Researcher: The target is a bacterial ACT domain-containing protein. The site mixes small hydrophobic side chains and loop backbone with charges of both signs. How does an antibody Fv cover such a surface while satisfying its polar groups?

The target sequence is: MTRALRFSRVPGSFAISRLAAHAAVPEWALRGLFFSVTSTGEELSIVCAGAQVPAEIVHENGWACLKLHGPFPFSETGILASFVRPLSERAIPIFAVSTFDTDYVLVKEEWVEKAVQALREAGHEEAQGQNP

The starting Fv is: VH: QVQLVQSGAEVKKPGSSVKVSCEASGVSLDYYFHSWVRQAPGQGLEWMGGIFPERDKTNYAQKFQGRVTITADGLTSTVYMELSRLRSEDTAVYFCARLEQPTSPSGPLKIIWGQGTMVTVSA VL: DIQMTQSPSSLSASVGDRVTITCRASQSISYGLNWYQQKPGKAPSLLIFSADYLESGVPSRFSGSGSGTDFTLTISSLQPEDFATYYCQQSHELPLTFGQGTKVEIK

Structure prediction before any mutation:
Amino acid sequence: MTRALRFSRVPGSFAISRLAAHAAVPEWALRGLFFSVTSTGEELSIVCAGAQVPAEIVHENGWACLKLHGPFPFSETGILASFVRPLSERAIPIFAVSTFDTDYVLVKEEWVEKAVQALREAGHEEAQGQNP
Amino acid sequence: QVQLVQSGAEVKKPGSSVKVSCEASGVSLDYYFHSWVRQAPGQGLEWMGGIFPERDKTNYAQKFQGRVTITADGLTSTVYMELSRLRSEDTAVYFCARLEQPTSPSGPLKIIWGQGTMVTVSA
Amino acid sequence: DIQMTQSPSSLSASVGDRVTITCRASQSISYGLNWYQQKPGKAPSLLIFSADYLESGVPSRFSGSGSGTDFTLTISSLQPEDFATYYCQQSHELPLTFGQGTKVEIK
Repeated sequence: MTRALRFSRVPGSFAISRLAAHAAVPEWALRGLFFSVTSTGEELSIVCAGAQVPAEIVHENGWACLKLHGPFPFSETGILASFVRPLSERAIPIFAVSTFDTDYVLVKEEWVEKAVQALREAGHEEAQGQNP
Repeated sequence: QVQLVQSGAEVKKPGSSVKVSCEASGVSLDYYFHSWVRQAPGQGLEWMGGIFPERDKTNYAQKFQGRVTITADGLTSTVYMELSRLRSEDTAVYFCARLEQPTSPSGPLKIIWGQGTMVTVSA
Repeated sequence: DIQMTQSPSSLSASVGDRVTITCRASQSISYGLNWYQQKPGKAPSLLIFSADYLESGVPSRFSGSGSGTDFTLTISSLQPEDFATYYCQQSHELPLTFGQGTKVEIK
């Protein structure tokens, strides 16, 4: 019924930071293999490895990152929705990042085991750790 | 350019309190972390605590927990540090400092310091 | 609290000397280390941030290196204006902490 999706955990512990709108992207945000920078007229939002975020920057530490295994065509609907719905049903907070090929879903590290279990019960499959 | 202007020198008796102000030149306090750092005569720098004014969230060094209170007034763009139950070893210059937002991708994190406020505690 | 240990606590040097100051953190702070210069009667002045990035206007004879727990500030050729006290400071987590300082004096 629901398409089974494959996913894996991206290694590391991540933070979500907020800087002022129109701030320059700082060099610490660009270190590492996974980061996401979103600029709006109201904020500069950054996902990156938590250890590199200066303590003086407003941020939330302790996020685990789950990568959906794509690529997915833009015409295919319901991919992210089918992945996050089991998490929502269990009241697990998320932060989502979409890329050209796929989606990444961040969950607090304290919830990650519950999140993975909910995803498995919904029919999704965790790949073992060879693909960050 | 933002300047941090601190209140003037104070002489206090042991057991009293001092409240030092730090005004950020009529600019918003939002998004900016403000710290208080002290330095006793001939001694090193000692971080006391800091505040995220827009979140009204403070953090204090364990040594000062229970004696220091840091507050911010967004209407006057002023941060305050109050130190209670003063002792002679609290004699020091007290600095406020502010971490600025980056202005270029590889550019420095600019830290703006106030001029310092001498607090002398003597009988 | 993360403890920062600087070495040495003081040193004597001549103009033109290469000077090296080290800083050790009690736990990993990644690249979250700043170096400050302070002259008597003045507020500290930032030299290096994020372990190895020079602050604007800082001469290129200053350099920083390291990550994790061990960090180094180097002055490649000491100038008369470089006689000062130097502090490392971690910005990895609150509460922020300073090293005890290193005084660089004229020999």

Modeller: The structures and binding effects here are model predictions, and experiments might show something different. Numbering is sequential along each chain, with HC and LC marking the antibody's heavy and light chains. Each design is compared with the baseline, the best so far.

Researcher: What is the expected effect on affinity of HC Y31N, HC F33Y and LC S30T together?

Modeller: A predicted decrease, so none is kept. In the baseline, HC Y31 lies against target R18, L19 and A20 and hydrogen-bonds to the E42 backbone. HC F33 touches target E56, and LC S30 touches target A51. The variant cannot be placed reliably, leaving the cause unclear.

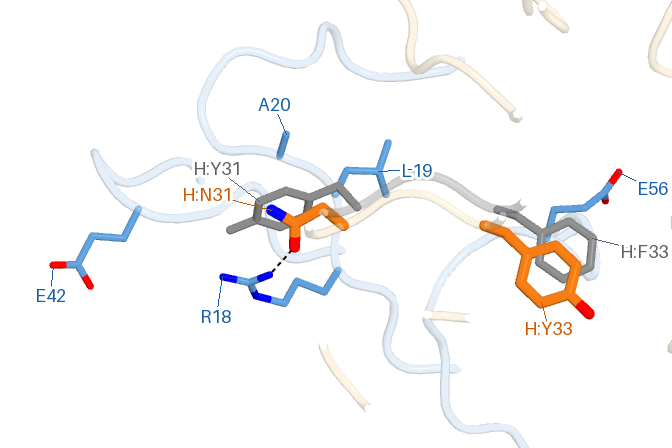
HC Y31N and F33Y near target R18, L19, A20, E42 and E56, with old side chains gray, new ones orange and target residues blue. Only one of the repeated predictions is pictured each time, with dashes for its possible hydrogen bonds; some don't hold up in repeat predictions, and the text doesn't count them.

Researcher: Up, down or flat: binding after HC Y31W with LC S30R?

Modeller: Down, by prediction, and both are dropped. Tryptophan lacks tyrosine's hydroxyl, and arginine brings bulk and charge beside target A51. Either could matter, but the modelled complex is too uncertain to tell.

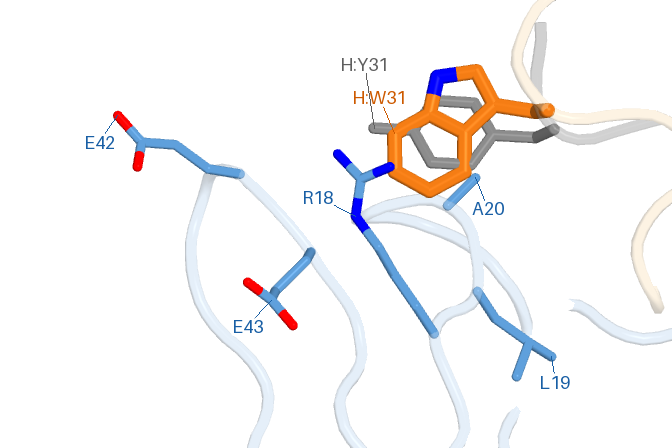
HC Y31W near target R18, L19, A20 and E42.

Researcher: Would LC L94F help or hurt the interaction?

Modeller: It is predicted to help, and joins the baseline. Both side chains rest on target A55 from CDR-L3, so the ring may simply cover that small hydrophobic patch better. Elsewhere, HC Q101 stops packing against target A20, though it hydrogen-bonds to that backbone.

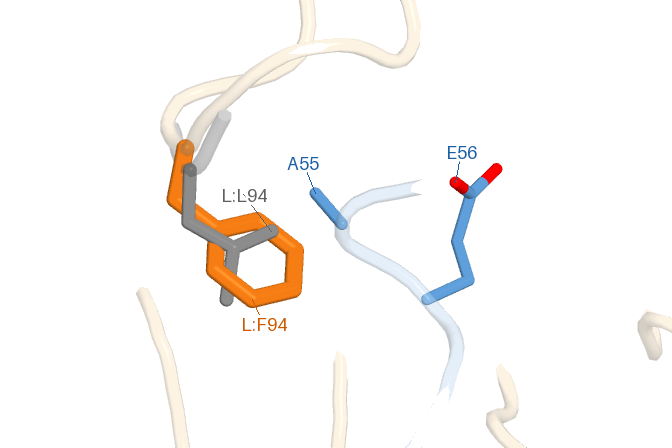
LC L94F beside target A55 and E56.

Researcher: Were the binder to carry HC Q101I, HC P105W and LC F94V, how would it fare?

Modeller: Likely far worse than the baseline, which stands. Isoleucine cannot make the side-chain hydrogen bonds of HC Q101, tryptophan enlarges a proline that only grazes target A24 and V25, and valine removes the ring over target A55. With no dependable structure, these remain suspects.

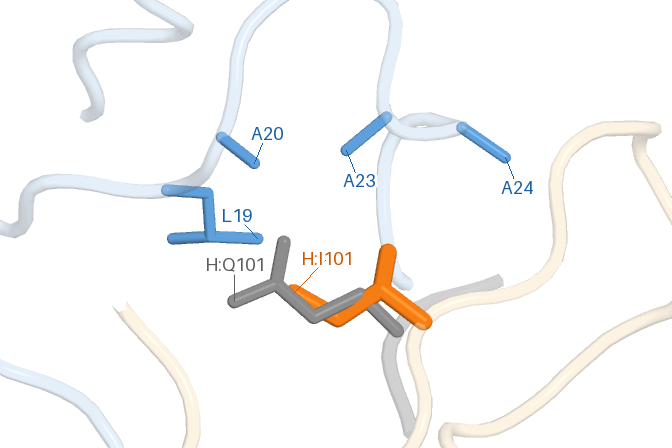
HC Q101I near target L19, A20, A23 and A24.

Researcher: How does HC Y31E change affinity?

Modeller: It probably leaves it unchanged, so tyrosine stays. This CDR-H1 glutamate keeps contact with target A20 and forms a salt bridge to R18, but gives up L19 and the E42 hydrogen bond. Charge pairing seems to compensate for the ring.

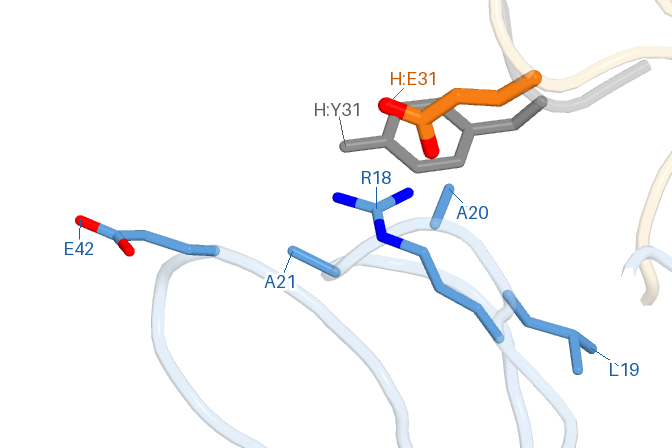
HC Y31E near target R18, L19, A20 and E42.

Researcher: What affinity shift is expected from HC P108T?

Modeller: None to speak of is predicted, and the baseline holds. Neither residue at this CDR-H3 position makes lasting contact with the target.

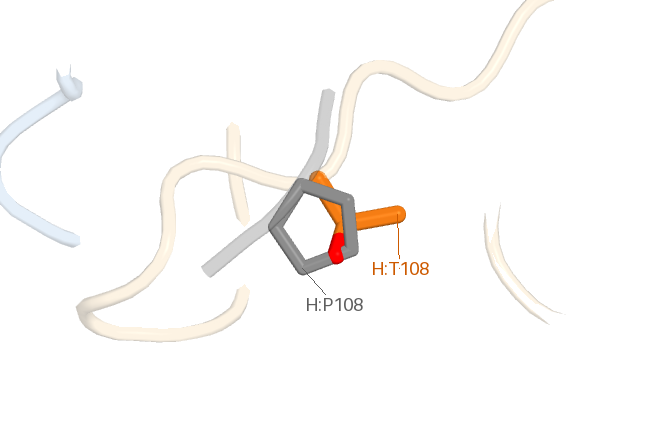
HC P108T, with no target residue close enough to draw.

Researcher: Is binding up, down or flat after HC S104T?

Modeller: Flat in the prediction, so serine remains. Both residues only brush target A24, and the extra methyl finds no new partner.

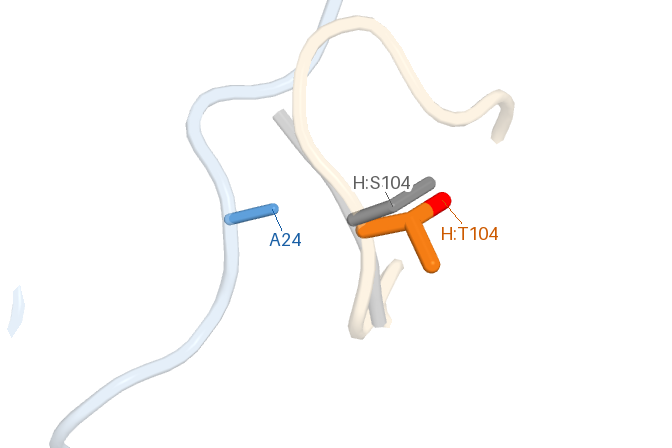
HC S104T beside target A24.

Researcher: Would HC F52Q help or hurt?

Modeller: It is expected to hurt, and is discarded. The CDR-H2 ring spans target E56, I57 and V58. Glutamine trades that for a hydrogen bond to the E56 backbone, while HC Q101 loses its bond to target A20. The new polar contact apparently cannot repay the lost hydrophobic cover.

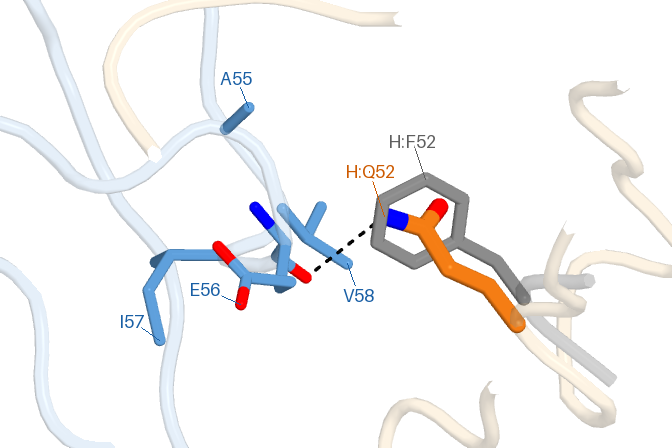
HC F52Q against target E56, I57 and V58.

Researcher: How would a binder with HC R55P and LC F94I fare?

Modeller: Likely far worse, so the baseline stays. Proline still touches target V58, but isoleucine scarcely reaches target A55. HC Y31 loses target A20, HC E54 loses its salt bridge to target R18, and LC H92 loses its hydrogen bond to the target A51 backbone. Proline may distort CDR-H2, or the missing ring may loosen the fit. The design cannot separate them.

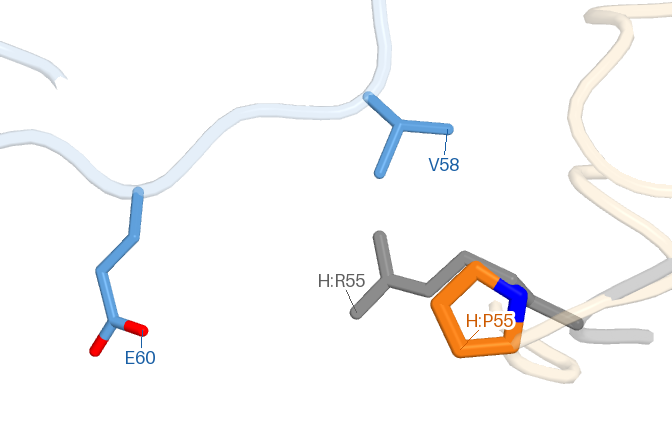
HC R55P near target V58 and E60.

Researcher: How does HC R55I change affinity?

Modeller: Probably not at all, and arginine stays. Isoleucine preserves the contact with target V58, suggesting that this position can do without a positive charge.

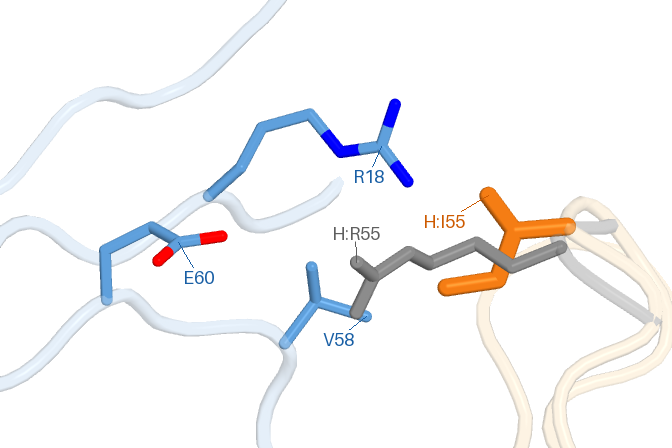
HC R55I near target R18, V58 and E60.

Researcher: What is the expected effect of HC P102E, LC S30A and LC Y31R?

Modeller: Little shift in predicted affinity, and none carries forward. HC E102 keeps the backbone-to-backbone hydrogen bond with target A24 but loses proline's packing on A24 and P26. LC A30 still meets target A51. LC R31 touches target R31 as tyrosine did, despite their like charges. These side chains seem tolerant, although opposing effects could cancel.

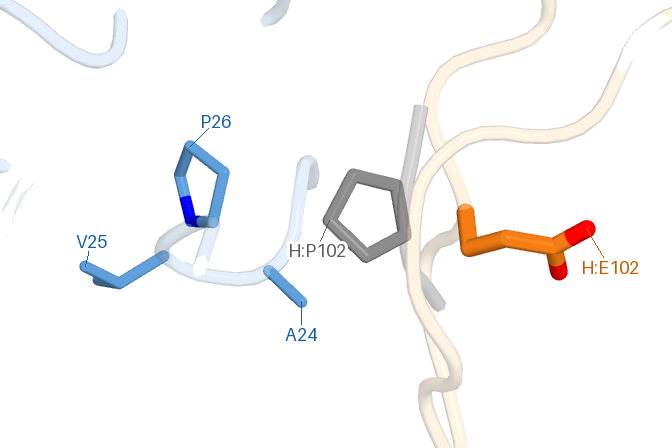
HC P102E beside target A24, V25 and P26.

Researcher: Up, down or flat after HC L99F with LC Y53F?

Modeller: Up, by prediction, and both enter the baseline. In CDR-H3, HC F99 extends leucine's coverage of target E56 and I57 to P54. In CDR-L2, LC F53 keeps target E27 and adds R31. Broader packing plausibly outweighs HC P102 slipping off target A24 and P26, but neither change can claim the gain alone.

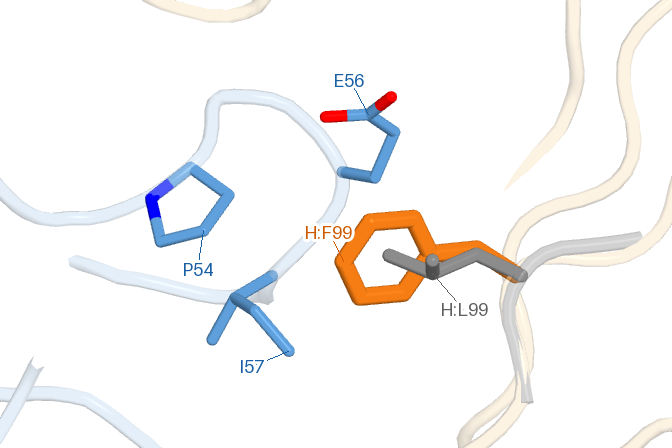
HC L99F against target P54, E56 and I57.

Researcher: Would HC P108T, LC S91H and LC H92Y together help or hurt?

Modeller: They are predicted to help, and all are kept. LC H91 retains serine's backbone hydrogen bond with target A55, adds packing on P54 and E56, and hydrogen-bonds to E56. Histidine offers a flat ring and a polar partner at once. LC Y92 stays against target A51 but loses the bond to its backbone. HC T108 still makes no stable contact and was neutral alone, which points toward the CDR-L3 pair.

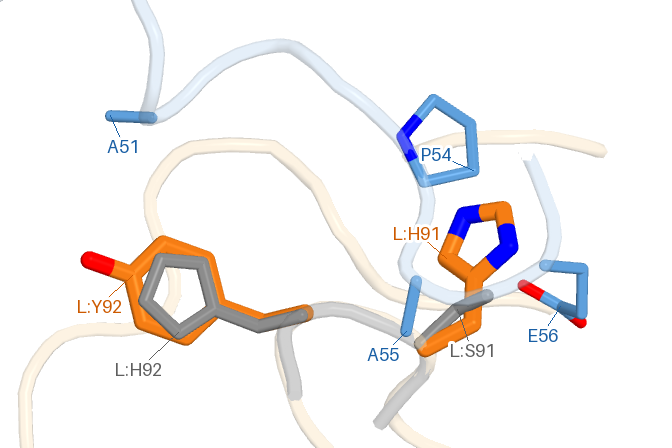
LC S91H and H92Y near target A51, P54, A55 and E56.

Researcher: Were the binder to carry HC R55K, how would it fare?

Modeller: Likely on par with the baseline, which is retained. Lysine, like arginine, touches target V58 and holds a positive charge near R18. A new contact between HC T103 and target H22 brings no clear benefit.

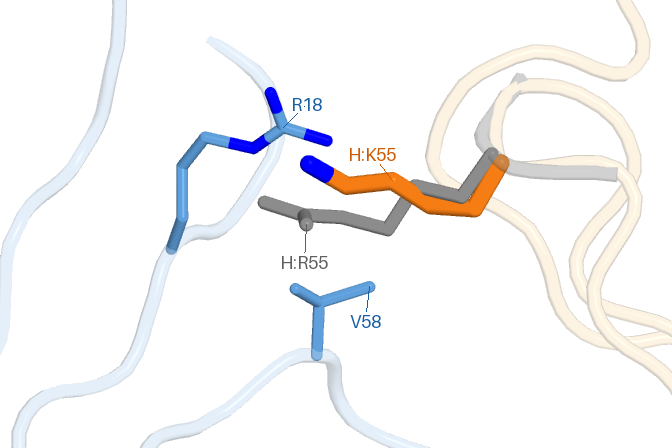
HC R55K near target R18 and V58.

Researcher: How do LC Y31W and LC D52R change affinity?

Modeller: They probably lower it, and are dropped. Tryptophan loses tyrosine's contact with target R31, while LC R52 replaces a salt bridge to that arginine with like charges. HC K110 also loses its salt bridge to target E27, LC F49 leaves target W28, and HC Q101 leaves target I57, although HC R55 now pairs with target E60. Charge reversal is a plausible cause, but is not isolated.

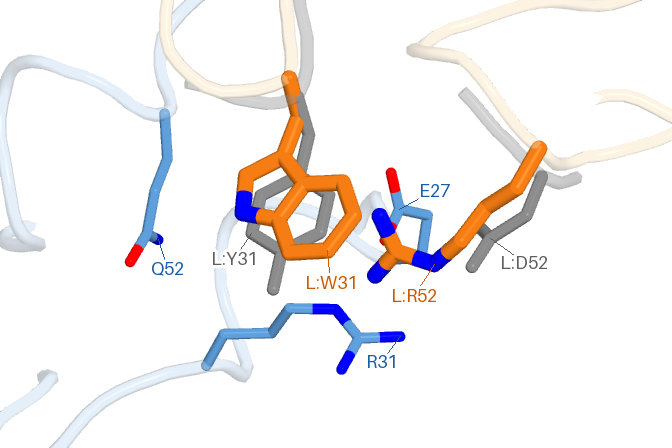
LC D52R and Y31W near target E27, R31 and Q52.

Researcher: What affinity shift is expected from HC Y31E, HC L109T and LC A51G?

Modeller: Hardly any is predicted, so the baseline holds. HC E31 exchanges tyrosine's contacts with target L19 and E42 for a salt bridge to R18 and a hydrogen bond to the A20 backbone. HC T109 hydrogen-bonds to target E27, where leucine had no steady partner, and LC position 51 stays clear of the target. HC P102 regains target P26, and LC S50 bonds to target R31. However, HC E54 and HC K110 lose their salt bridges to target R18 and E27, so the new partners may merely replace the old.

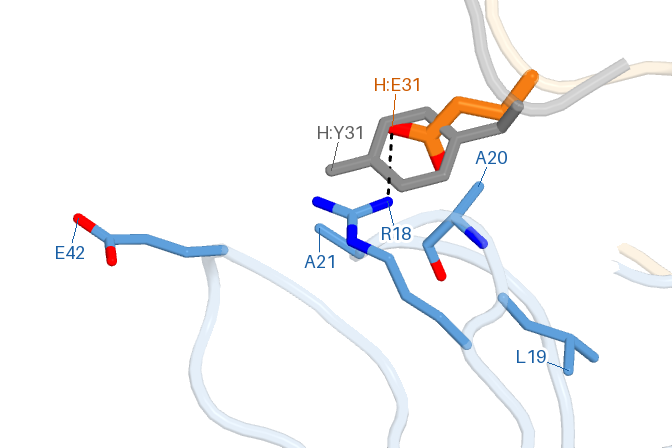
HC Y31E near target R18, L19, A20 and E42.

Researcher: Which design is best overall?

Modeller: The one with HC L99F and P108T plus LC Y53F, S91H, H92Y and L94F. It is predicted to bind far better than the start, with a confidently modelled interface.

Its sequence is: VH: QVQLVQSGAEVKKPGSSVKVSCEASGVSLDYYFHSWVRQAPGQGLEWMGGIFPERDKTNYAQKFQGRVTITADGLTSTVYMELSRLRSEDTAVYFCARFEQPTSPSGTLKIIWGQGTMVTVSA VL: DIQMTQSPSSLSASVGDRVTITCRASQSISYGLNWYQQKPGKAPSLLIFSADFLESGVPSRFSGSGSGTDFTLTISSLQPEDFATYYCQQHYEFPLTFGQGTKVEIK

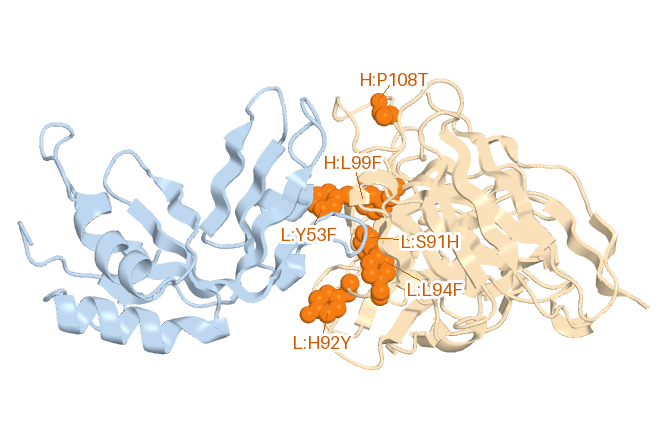
The final complex, with the target pale blue, the binder pale orange and side chains that differ from the start as orange spheres.

Researcher: What does this target want from a binder?

Modeller: The predictions favor rings over the target stretch from P54 to V58: phenylalanine at HC 52, HC 99 and LC 94, and histidine at LC 91 to hydrogen-bond with target E56. Single changes support HC F52 and LC F94, while the others rest on combinations.

Around that core, the favored design places LC Y92 on target A51, LC F53 across target E27 and R31, and HC Q101 at the target A20 backbone. HC E54, HC K110 and LC D52 complement the charges of target R18, E27 and R31, respectively. HC 31 accepts tyrosine or glutamate, and HC 55 accepts arginine, lysine or isoleucine.

The predictions argue against trading HC F52 for glutamine. Less certainly, they disfavor arginine at LC 52, proline at HC 55, valine or isoleucine at LC 94, and new polar contacts that only displace existing ones.